# An Antibody Fv Against Immunity Protein 51 of Chryseobacterium

Target, immunity protein 51: MEYNFNELLLPDDIFEIVQEEGFWETDEYAPFFIEINFVKGDTEEGDFLFSVQFDPGSSEFEQSNIFISSRGYEQNGYGWAEFLATELQRCSPQTFESLEFDPEAETCSIATVSKDAFHIMLECLQNIFRNIRISQN

Starting Fv: VH: EVQLVESGGGLVQPGGSLRLSCAASGFTLSAHHMHWVRQAPGKGLEWVSAINPNFGGKYYADSVKGRFTISRDNSKNTLYLQMNSLRAEDTAVYYCARVEIGDVLFPWGLDVWGQGTLVTVSS VL: DIQMTQSPSSLSASVGDRVTITCQASQDLFPVVNWYQQKPGKAPKLLIYDTDILHTGVPSRFSGSGSGTDFTFTISSLQPEDIATYYCQQIYDMKWTFGQGTKVEIK

Predicted starting complex, target first:
Amino acid sequence: MEYNFNELLLPDDIFEIVQEEGFWETDEYAPFFIEINFVKGDTEEGDFLFSVQFDPGSSEFEQSNIFISSRGYEQNGYGWAEFLATELQRCSPQTFESLEFDPEAETCSIATVSKDAFHIMLECLQNIFRNIRISQN
Amino acid sequence: EVQLVESGGGLVQPGGSLRLSCAASGFTLSAHHMHWVRQAPGKGLEWVSAINPNFGGKYYADSVKGRFTISRDNSKNTLYLQMNSLRAEDTAVYYCARVEIGDVLFPWGLDVWGQGTLVTVSS
Amino acid sequence: DIQMTQSPSSLSASVGDRVTITCQASQDLFPVVNWYQQKPGKAPKLLIYDTDILHTGVPSRFSGSGSGTDFTFTISSLQPEDIATYYCQQIYDMKWTFGQGTKVEIK
Repeated sequence: MEYNFNELLLPDDIFEIVQEEGFWETDEYAPFFIEINFVKGDTEEGDFLFSVQFDPGSSEFEQSNIFISSRGYEQNGYGWAEFLATELQRCSPQTFESLEFDPEAETCSIATVSKDAFHIMLECLQNIFRNIRISQN
Repeated sequence: EVQLVESGGGLVQPGGSLRLSCAASGFTLSAHHMHWVRQAPGKGLEWVSAINPNFGGKYYADSVKGRFTISRDNSKNTLYLQMNSLRAEDTAVYYCARVEIGDVLFPWGLDVWGQGTLVTVSS
Repeated sequence: DIQMTQSPSSLSASVGDRVTITCQASQDLFPVVNWYQQKPGKAPKLLIYDTDILHTGVPSRFSGSGSGTDFTFTISSLQPEDIATYYCQQIYDMKWTFGQGTKVEIK
């Protein structure tokens, strides 16, 4: 499973779109779902929440599920959240401090109000999944 | 310099309760996957319980599920095992152990162990 | 549940001998197999993780190998300080399973 988040391109008018519609989303990086939501109020980073979500139960994650299970993690949203939190702390501690995890049994979701942190987090995810694939060969 | 020290073991009657402590020094306990492993006298190692660092997921061997509770106090850098409804077969040395996170890509293996604390369940 | 079966249960060998211990998983569910040494009266010590990687400070006479369900731990030249019980261990889906142990003694 290989992913290229390095060239995630947001529409030029993304902030107008999100302010008017309340959100913007793409499935171009399936099985990952990327969404930007309007967030009212008090953040110094701005009025937007950047998120990535996936469903570990989908067939695209079968081999990756076997991997994290062999490292002692559940093959569900809770196990993936714990595994990814551990690895994202290793990849970029500063970025990790800005991340919010919202795991459920069927999904793993990671969000931040910082556009820059979101791009760094996605680069970390790309490297994490590449390393999982290499370690299984 | 990295150390784990268990305490709280002792003699207890069947059906009784006991709380084990594991004090960590030289590292931040809440940043690691932490485990309890026990060893009955003259027997092999048996995994008991684990707690995950980030979201506090707690896991138990079937033999102790519903009777034992793993927990931690981050302000005291201490891991606990609350043992209730104790049985003779719970008699063992109880070790706490750490999975290292810092120098490896993916956590695995119990790299630091305490000295153990003996629990004896006997009438 | 996954079970780990070690062979032999005990062995006796001379200083300098090559010692081999095997560990078999009951299922091929992707074994991360670790090896631990426990000397009498002491806590276990991690020797090998991820099947074949030596933990920091572990002498090079220790090695691990294997795949599928069959794993091997080797001491290339047994030393007096290697008297211990050795455990293999597998992890799967938050279950940590130890083998029953292999006691190694000097003749």

The site comprised a helical stretch of the target around Phe67 to Arg71, a loop from Gly72 to Gln75, a helical face from Tyr78 to Arg90, and the loop residues Phe101 and Pro103. Binder residues are marked VH or VL, and the others belong to the target. Numbering runs sequentially along each chain. The structures and binding outcomes were all predictions, with no laboratory measurement behind them.

Each design was made from the best one so far, the incumbent, and compared with it. Changes were carried forward only when a design replaced the incumbent.

## Polar contacts with the helices

The first design changed VH Leu105 to Trp and VL Asp50 to Lys. The leucine, in CDR-H3, had only grazed Glu87 and Asn131, while the aspartate, in CDR-L2, had formed a salt bridge with Arg71. Predicted affinity fell sharply, and the complex could not be modelled reliably. A lysine facing an arginine probably turned attraction into repulsion, although the bulky tryptophan may also have interfered.

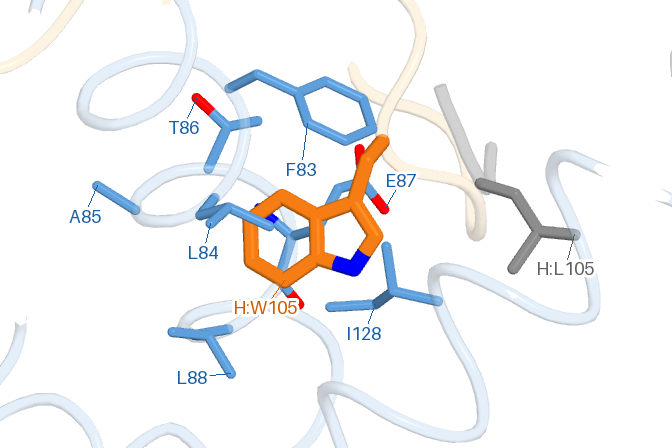
VH Leu105 to Trp, laid onto the earlier pose near Phe83, Glu87 and Ile128, with the old side chain gray, the new one orange and target residues blue. Only one of the repeated predictions is pictured each time, with dashes for its possible hydrogen bonds; some don't hold up in repeat predictions, and the text doesn't count them.

Next came VH Asn54 to Val. This CDR-H2 asparagine had hydrogen-bonded to Glu82, Thr86 and Gln89 and rested against Ala85. Predicted binding was far weaker, with no dependable placement of the Fv. Valine's side chain can neither donate nor accept hydrogen bonds, so it presumably could not sustain this polar network.

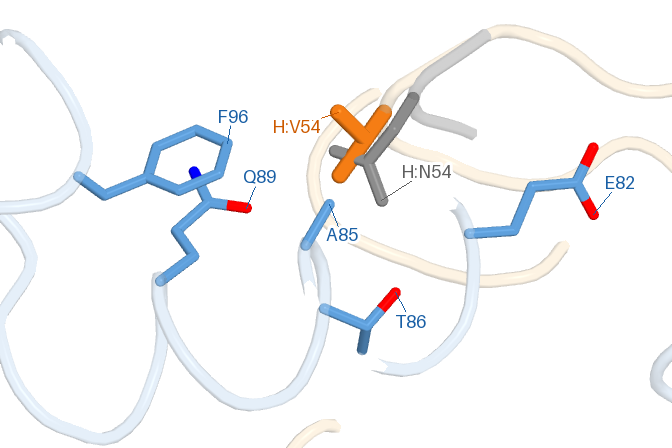
VH Asn54 to Val, beside Glu82, Ala85, Thr86 and Gln89.

## Around the Gly72 loop

In CDR-L3, VL Tyr92 to Ile was paired with VL Met94 to Tyr. The original tyrosine had touched Ser69 and hydrogen-bonded to Gln75, and the methionine had lain along Gly72, Tyr73 and Glu74. The pair was predicted to be severely damaging. No trustworthy pose emerged. A rigid ring may have fitted the loop less readily than flexible methionine, but the two effects could not be separated.

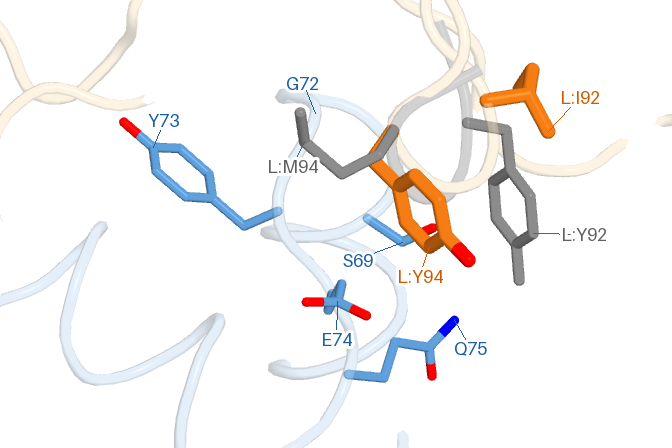
VL Met94 to Tyr and VL Tyr92 to Ile, with Ser69 and the loop from Gly72 to Gln75.

Another design combined VH Asn52 to Tyr with VL Tyr92 to Phe. The asparagine, in CDR-H2, had leaned on Glu82, and VL Tyr92 had engaged Ser69 and Gln75. Predicted affinity rose, and this design became the incumbent. VH Tyr52 kept the Glu82 contact, reached Gly72 and Tyr73, and hydrogen-bonded to the Gly72 backbone. VL Phe92 made no persistent contact, while VL Ile91 gained one with Gly72 and VL Phe30 left Ile66. The longer reach of VH Tyr52 was a plausible source of the gain, though neither change was tested alone.

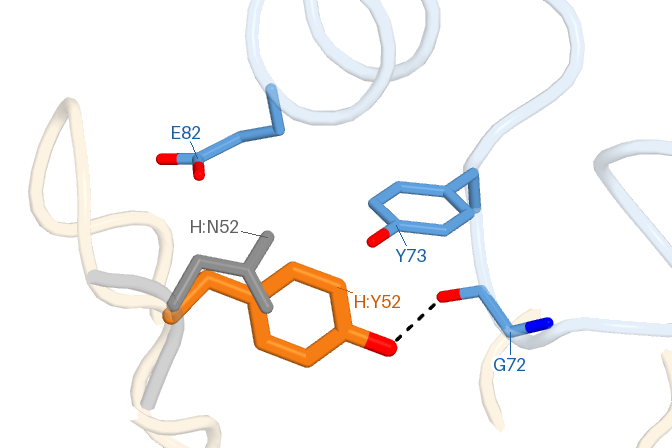
VH Asn52 to Tyr, with Gly72, Tyr73 and Glu82.

## CDR-H2 and CDR-H3 along the helices

VH Asn54 to Thr was then tried with VH Asp103 to Pro. The asparagine had retained its bonds to Glu82, Thr86 and Gln89, whereas the aspartate had merely brushed Arg90. The result was computed to be highly unfavorable. Threonine preserved a backbone hydrogen bond to Glu82 and contact with Ala85 but lost the other bonds, and proline stayed at the fringe of Arg90. The small hydroxyl probably could not replace the amide, though proline may also have constrained CDR-H3.

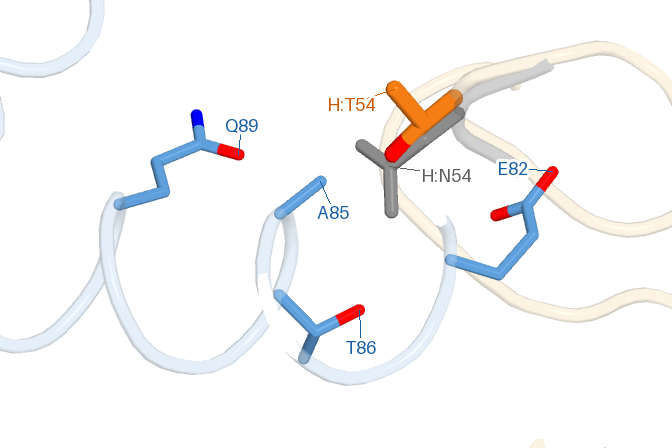
VH Asn54 to Thr, among Glu82, Ala85, Thr86 and Gln89.

VH Trp108 to Met altered a CDR-H3 residue that had touched Arg71 at the start but had no stable contact in the incumbent. The change was predicted to be tolerated, with essentially no gain or loss, and the incumbent stayed. Methionine likewise found no lasting partner, suggesting that this position contributed little in that pose.

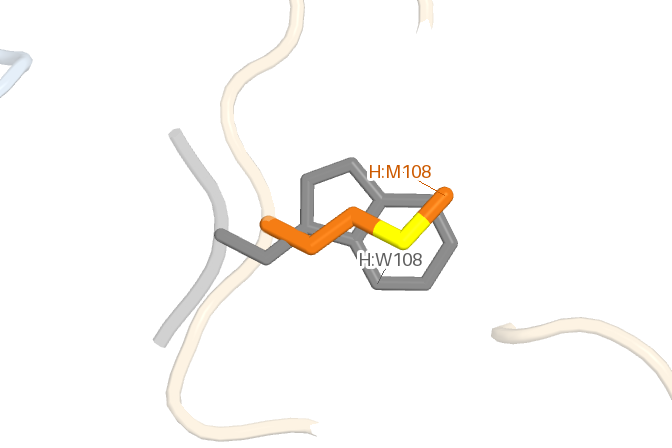
VH Trp108 to Met, with no target residue near enough to be drawn.

## The patch between Ala81 and Phe101

VH Phe55 to Trp enlarged a CDR-H2 residue that had nestled against Ala81, Glu82, Ala85 and Phe101, its backbone hydrogen-bonded to Glu82. Predicted affinity fell steeply. Tryptophan kept these contacts and added Pro103, and new backbone bonds appeared elsewhere, but VH Asn54 lost its bond to Thr86. The larger ring may have disturbed its neighbor, although the contacts hardly accounted for so large a loss.

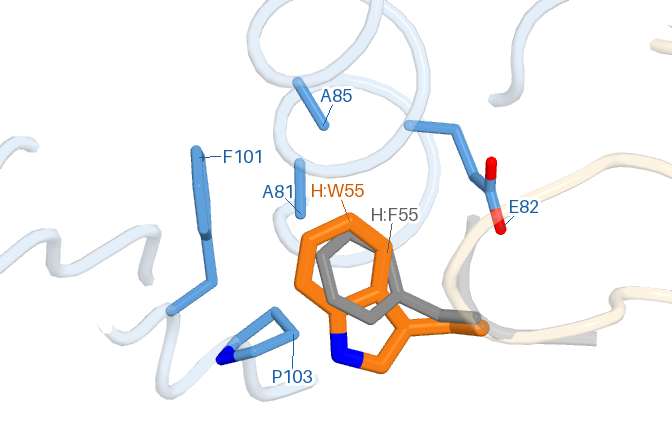
VH Phe55 to Trp, with Ala81, Glu82, Ala85, Phe101 and Pro103.

VH Phe55 to Ile presented the same patch with a branched aliphatic side chain. This design was far inferior by the score. Isoleucine touched the same residues but lacked the backbone bond to Glu82. Despite some new contacts elsewhere, VH Asn54 lost hydrogen bonds to Glu82 and its contact with Ala85. Branching close to the backbone may have shifted the loop.

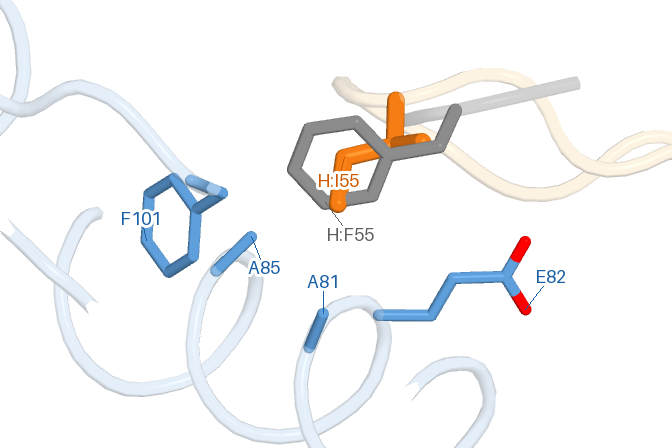
VH Phe55 to Ile, with Ala81, Glu82, Ala85 and Phe101.

VH Phe55 to His placed a smaller, polar ring at that patch, and was accompanied by VH Leu105 to Val, where the leucine had skimmed Phe67. Predicted binding was much weaker, and the binding geometry was left uncertain. Histidine probably suited the largely nonpolar surface poorly, though a contribution from valine could not be excluded.

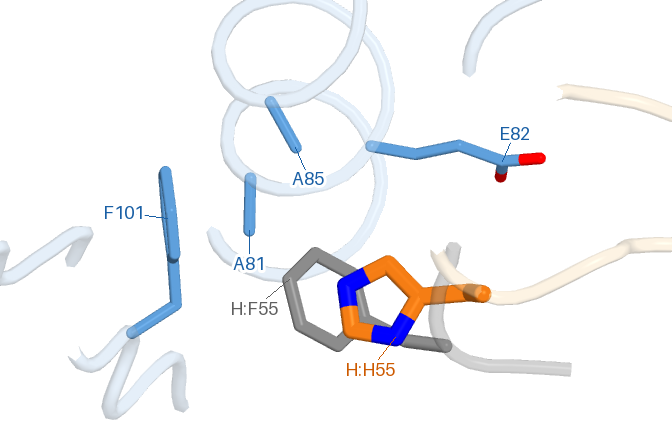
VH Phe55 to His, near Ala81, Glu82, Ala85 and Phe101.

## Arg71 and its neighbors

VL Asp50 to Trp replaced the salt-bridge partner of Arg71. Predicted affinity fell. Tryptophan lay against the arginine, VH Leu105 gained a backbone bond to it, and CDR-L3 regained contacts with Ser69. These additions apparently did not make up for the lost charge pair.

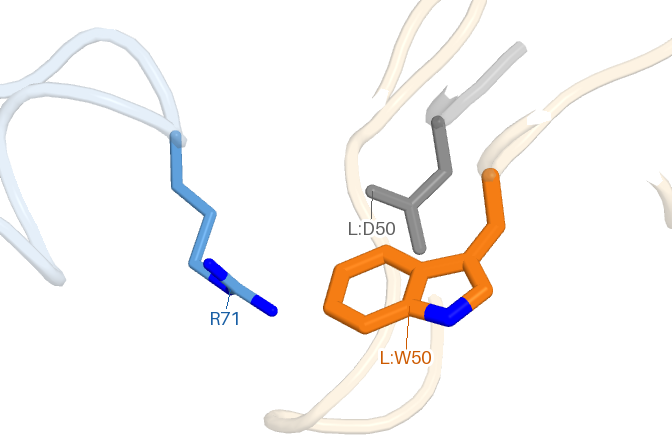
VL Asp50 to Trp, beside Arg71.

VH Tyr52 to Ser was combined with VH Ile101 to Leu. The tyrosine had spanned Gly72, Tyr73 and Glu82, and the isoleucine, in CDR-H3, had rested on Thr86. The combination was computed to be strongly unfavorable and yielded no reliable complex. Loss of the ring, an altered fit at Thr86, or both could have been responsible.

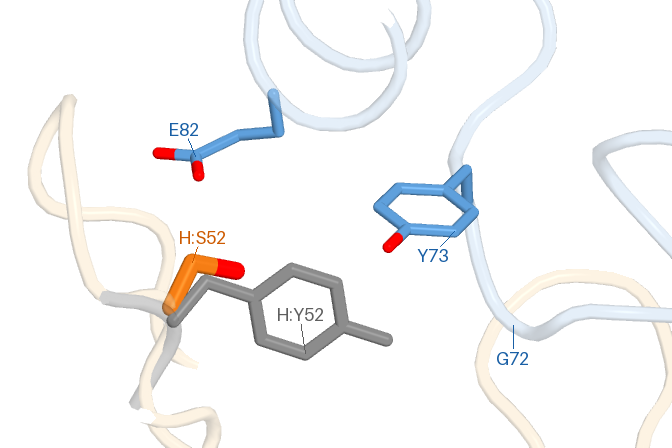
VH Tyr52 to Ser, with Gly72, Tyr73 and Glu82.

VL Val32 to Tyr and VL Ile91 to His introduced rings into CDR-L1 and CDR-L3. The valine had made glancing contact with Ser70 and Arg71, and the isoleucine had pressed against Arg71 and Gly72. Together they were predicted to be very damaging, and no convincing pose was found. There may have been too little room around Arg71 for one or both rings.

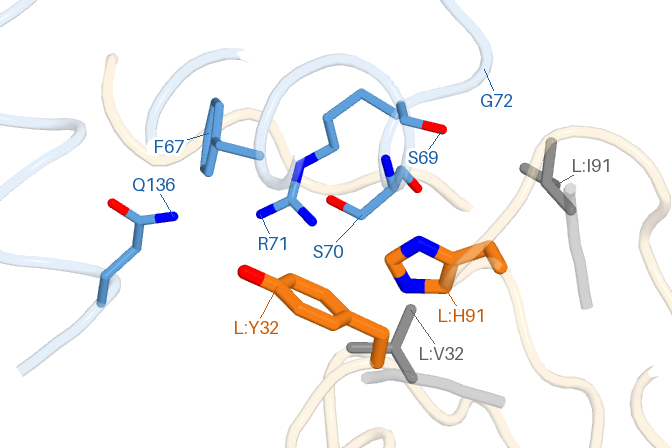
VL Val32 to Tyr and VL Ile91 to His, near Phe67, Ser69, Ser70, Arg71 and Gly72.

## Between Glu74 and Glu82

Within CDR-H2, VH Asn54 to Lys was joined by VH Tyr59 to Asn. The original asparagine had bonded to Glu82, Thr86 and Gln89, and the tyrosine to Glu74. Predicted binding was weaker. Lysine retained the backbone bond to Glu82 and a bond to Gln89 and lay over Ala85 and Thr86, but formed no salt bridge. VH Asn59 had no consistent contact. Lost hydrogen bonds at either position could have explained the decline.

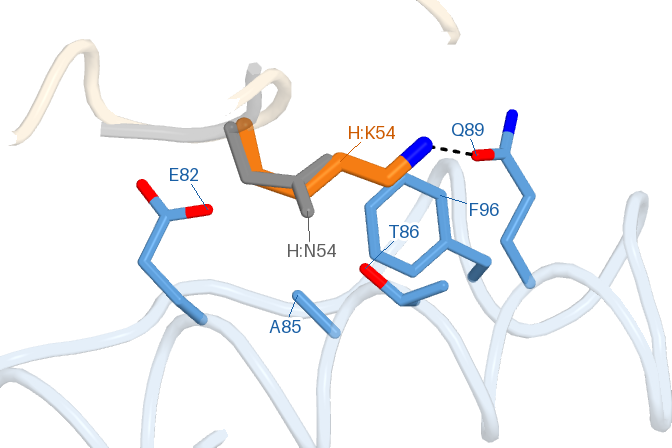
VH Asn54 to Lys, with Glu82, Ala85, Thr86 and Gln89.

VH Gly57 to Phe came with VL Met94 to Ala. The glycine had scarcely reached Glu82, while the methionine had covered Gly72, Tyr73 and Glu74. Predicted binding was stronger, and both changes passed into the new incumbent. VH Phe57 settled against Tyr78, Glu82 and Pro103, whereas VL Ala94 kept only faint contact with the loop. Contacts with Ser69, Ser70 and Glu87 appeared elsewhere. The added aromatic surface was a likely benefit, but its share was not isolated from that of the alanine.

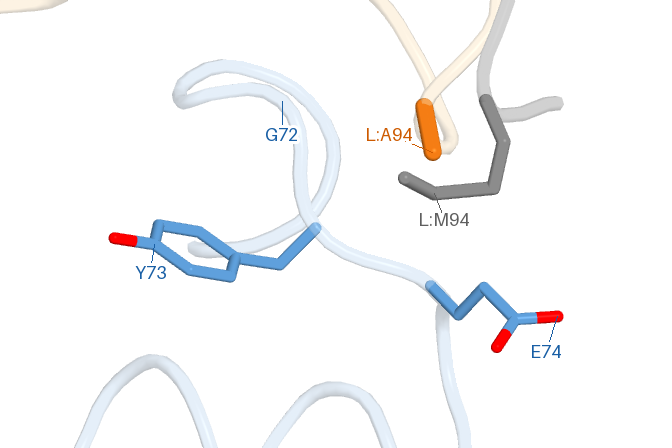
VL Met94 to Ala, beside Gly72, Tyr73 and Glu74.

VH Tyr52 to Ser was then made alone, removing the ring that had contacted Gly72, Tyr73 and Glu82. It was predicted to be advantageous and was retained. Serine hydrogen-bonded to Glu82, VH Pro53 met the same glutamate, VH Phe55 reached Pro103, and VL Ala94 closed on Glu74. VH Asn54 gave up its bond to the Glu82 backbone. The smaller residue may have let CDR-H2 sit more snugly. The earlier loss with this serine could therefore have reflected the accompanying VH Leu101, or the absence of VH Phe57 and VL Ala94.

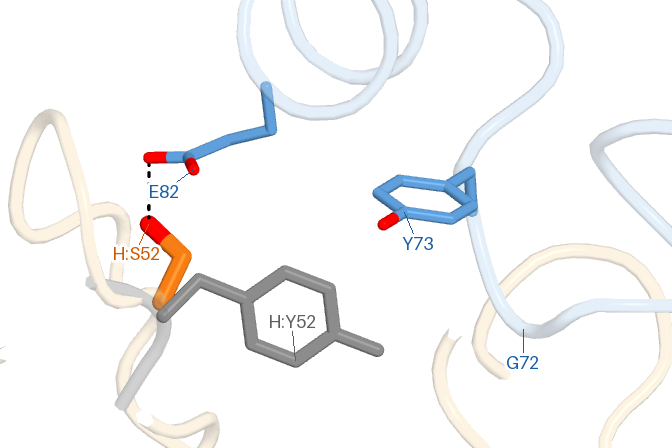
VH Tyr52 to Ser, shown against Gly72, Tyr73 and Glu82.

## The interface as a whole

This last design was the best overall, with far stronger predicted binding than the starting Fv. It carried VH Asn52 to Ser, VH Gly57 to Phe, VL Tyr92 to Phe and VL Met94 to Ala, and its interface was modelled with confidence.

Final Fv: VH: EVQLVESGGGLVQPGGSLRLSCAASGFTLSAHHMHWVRQAPGKGLEWVSAISPNFGFKYYADSVKGRFTISRDNSKNTLYLQMNSLRAEDTAVYYCARVEIGDVLFPWGLDVWGQGTLVTVSS VL: DIQMTQSPSSLSASVGDRVTITCQASQDLFPVVNWYQQKPGKAPKLLIYDTDILHTGVPSRFSGSGSGTDFTFTISSLQPEDIATYYCQQIFDAKWTFGQGTKVEIK

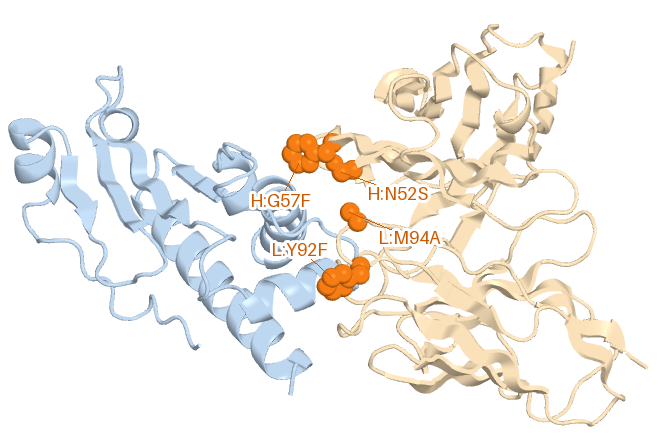
The final complex, with the target pale blue, the Fv pale orange and the side chains that differ from the start as orange spheres.

The predictions favored a CDR-H2 fitted closely around Glu82. An amide at VH Asn54 bonded to Glu82, Thr86 and Gln89, and a plain phenyl ring at VH Phe55 covered the patch formed by Ala81, Ala85 and Phe101. An aromatic VH Phe57 against Tyr78 and Pro103 was favored jointly with a small VL Ala94, and in that setting the short hydroxyl of VH Ser52 was preferred to tyrosine. Arg71 was best matched by the acidic VL Asp50. VH Tyr59 bonded to Glu74, and VH Phe106, never varied, lay against Phe67, Arg71, Phe83 and Glu87.

The predictions argued against replacing VH Asn54, making VH Phe55 larger, branched or polar, or removing the charge of VL Asp50. They also disfavored rings introduced together at VL Val32 and VL Ile91. Additional contacts did not raise predicted affinity when VH Asn54 lost side-chain bonding partners or Arg71 lost its salt bridge.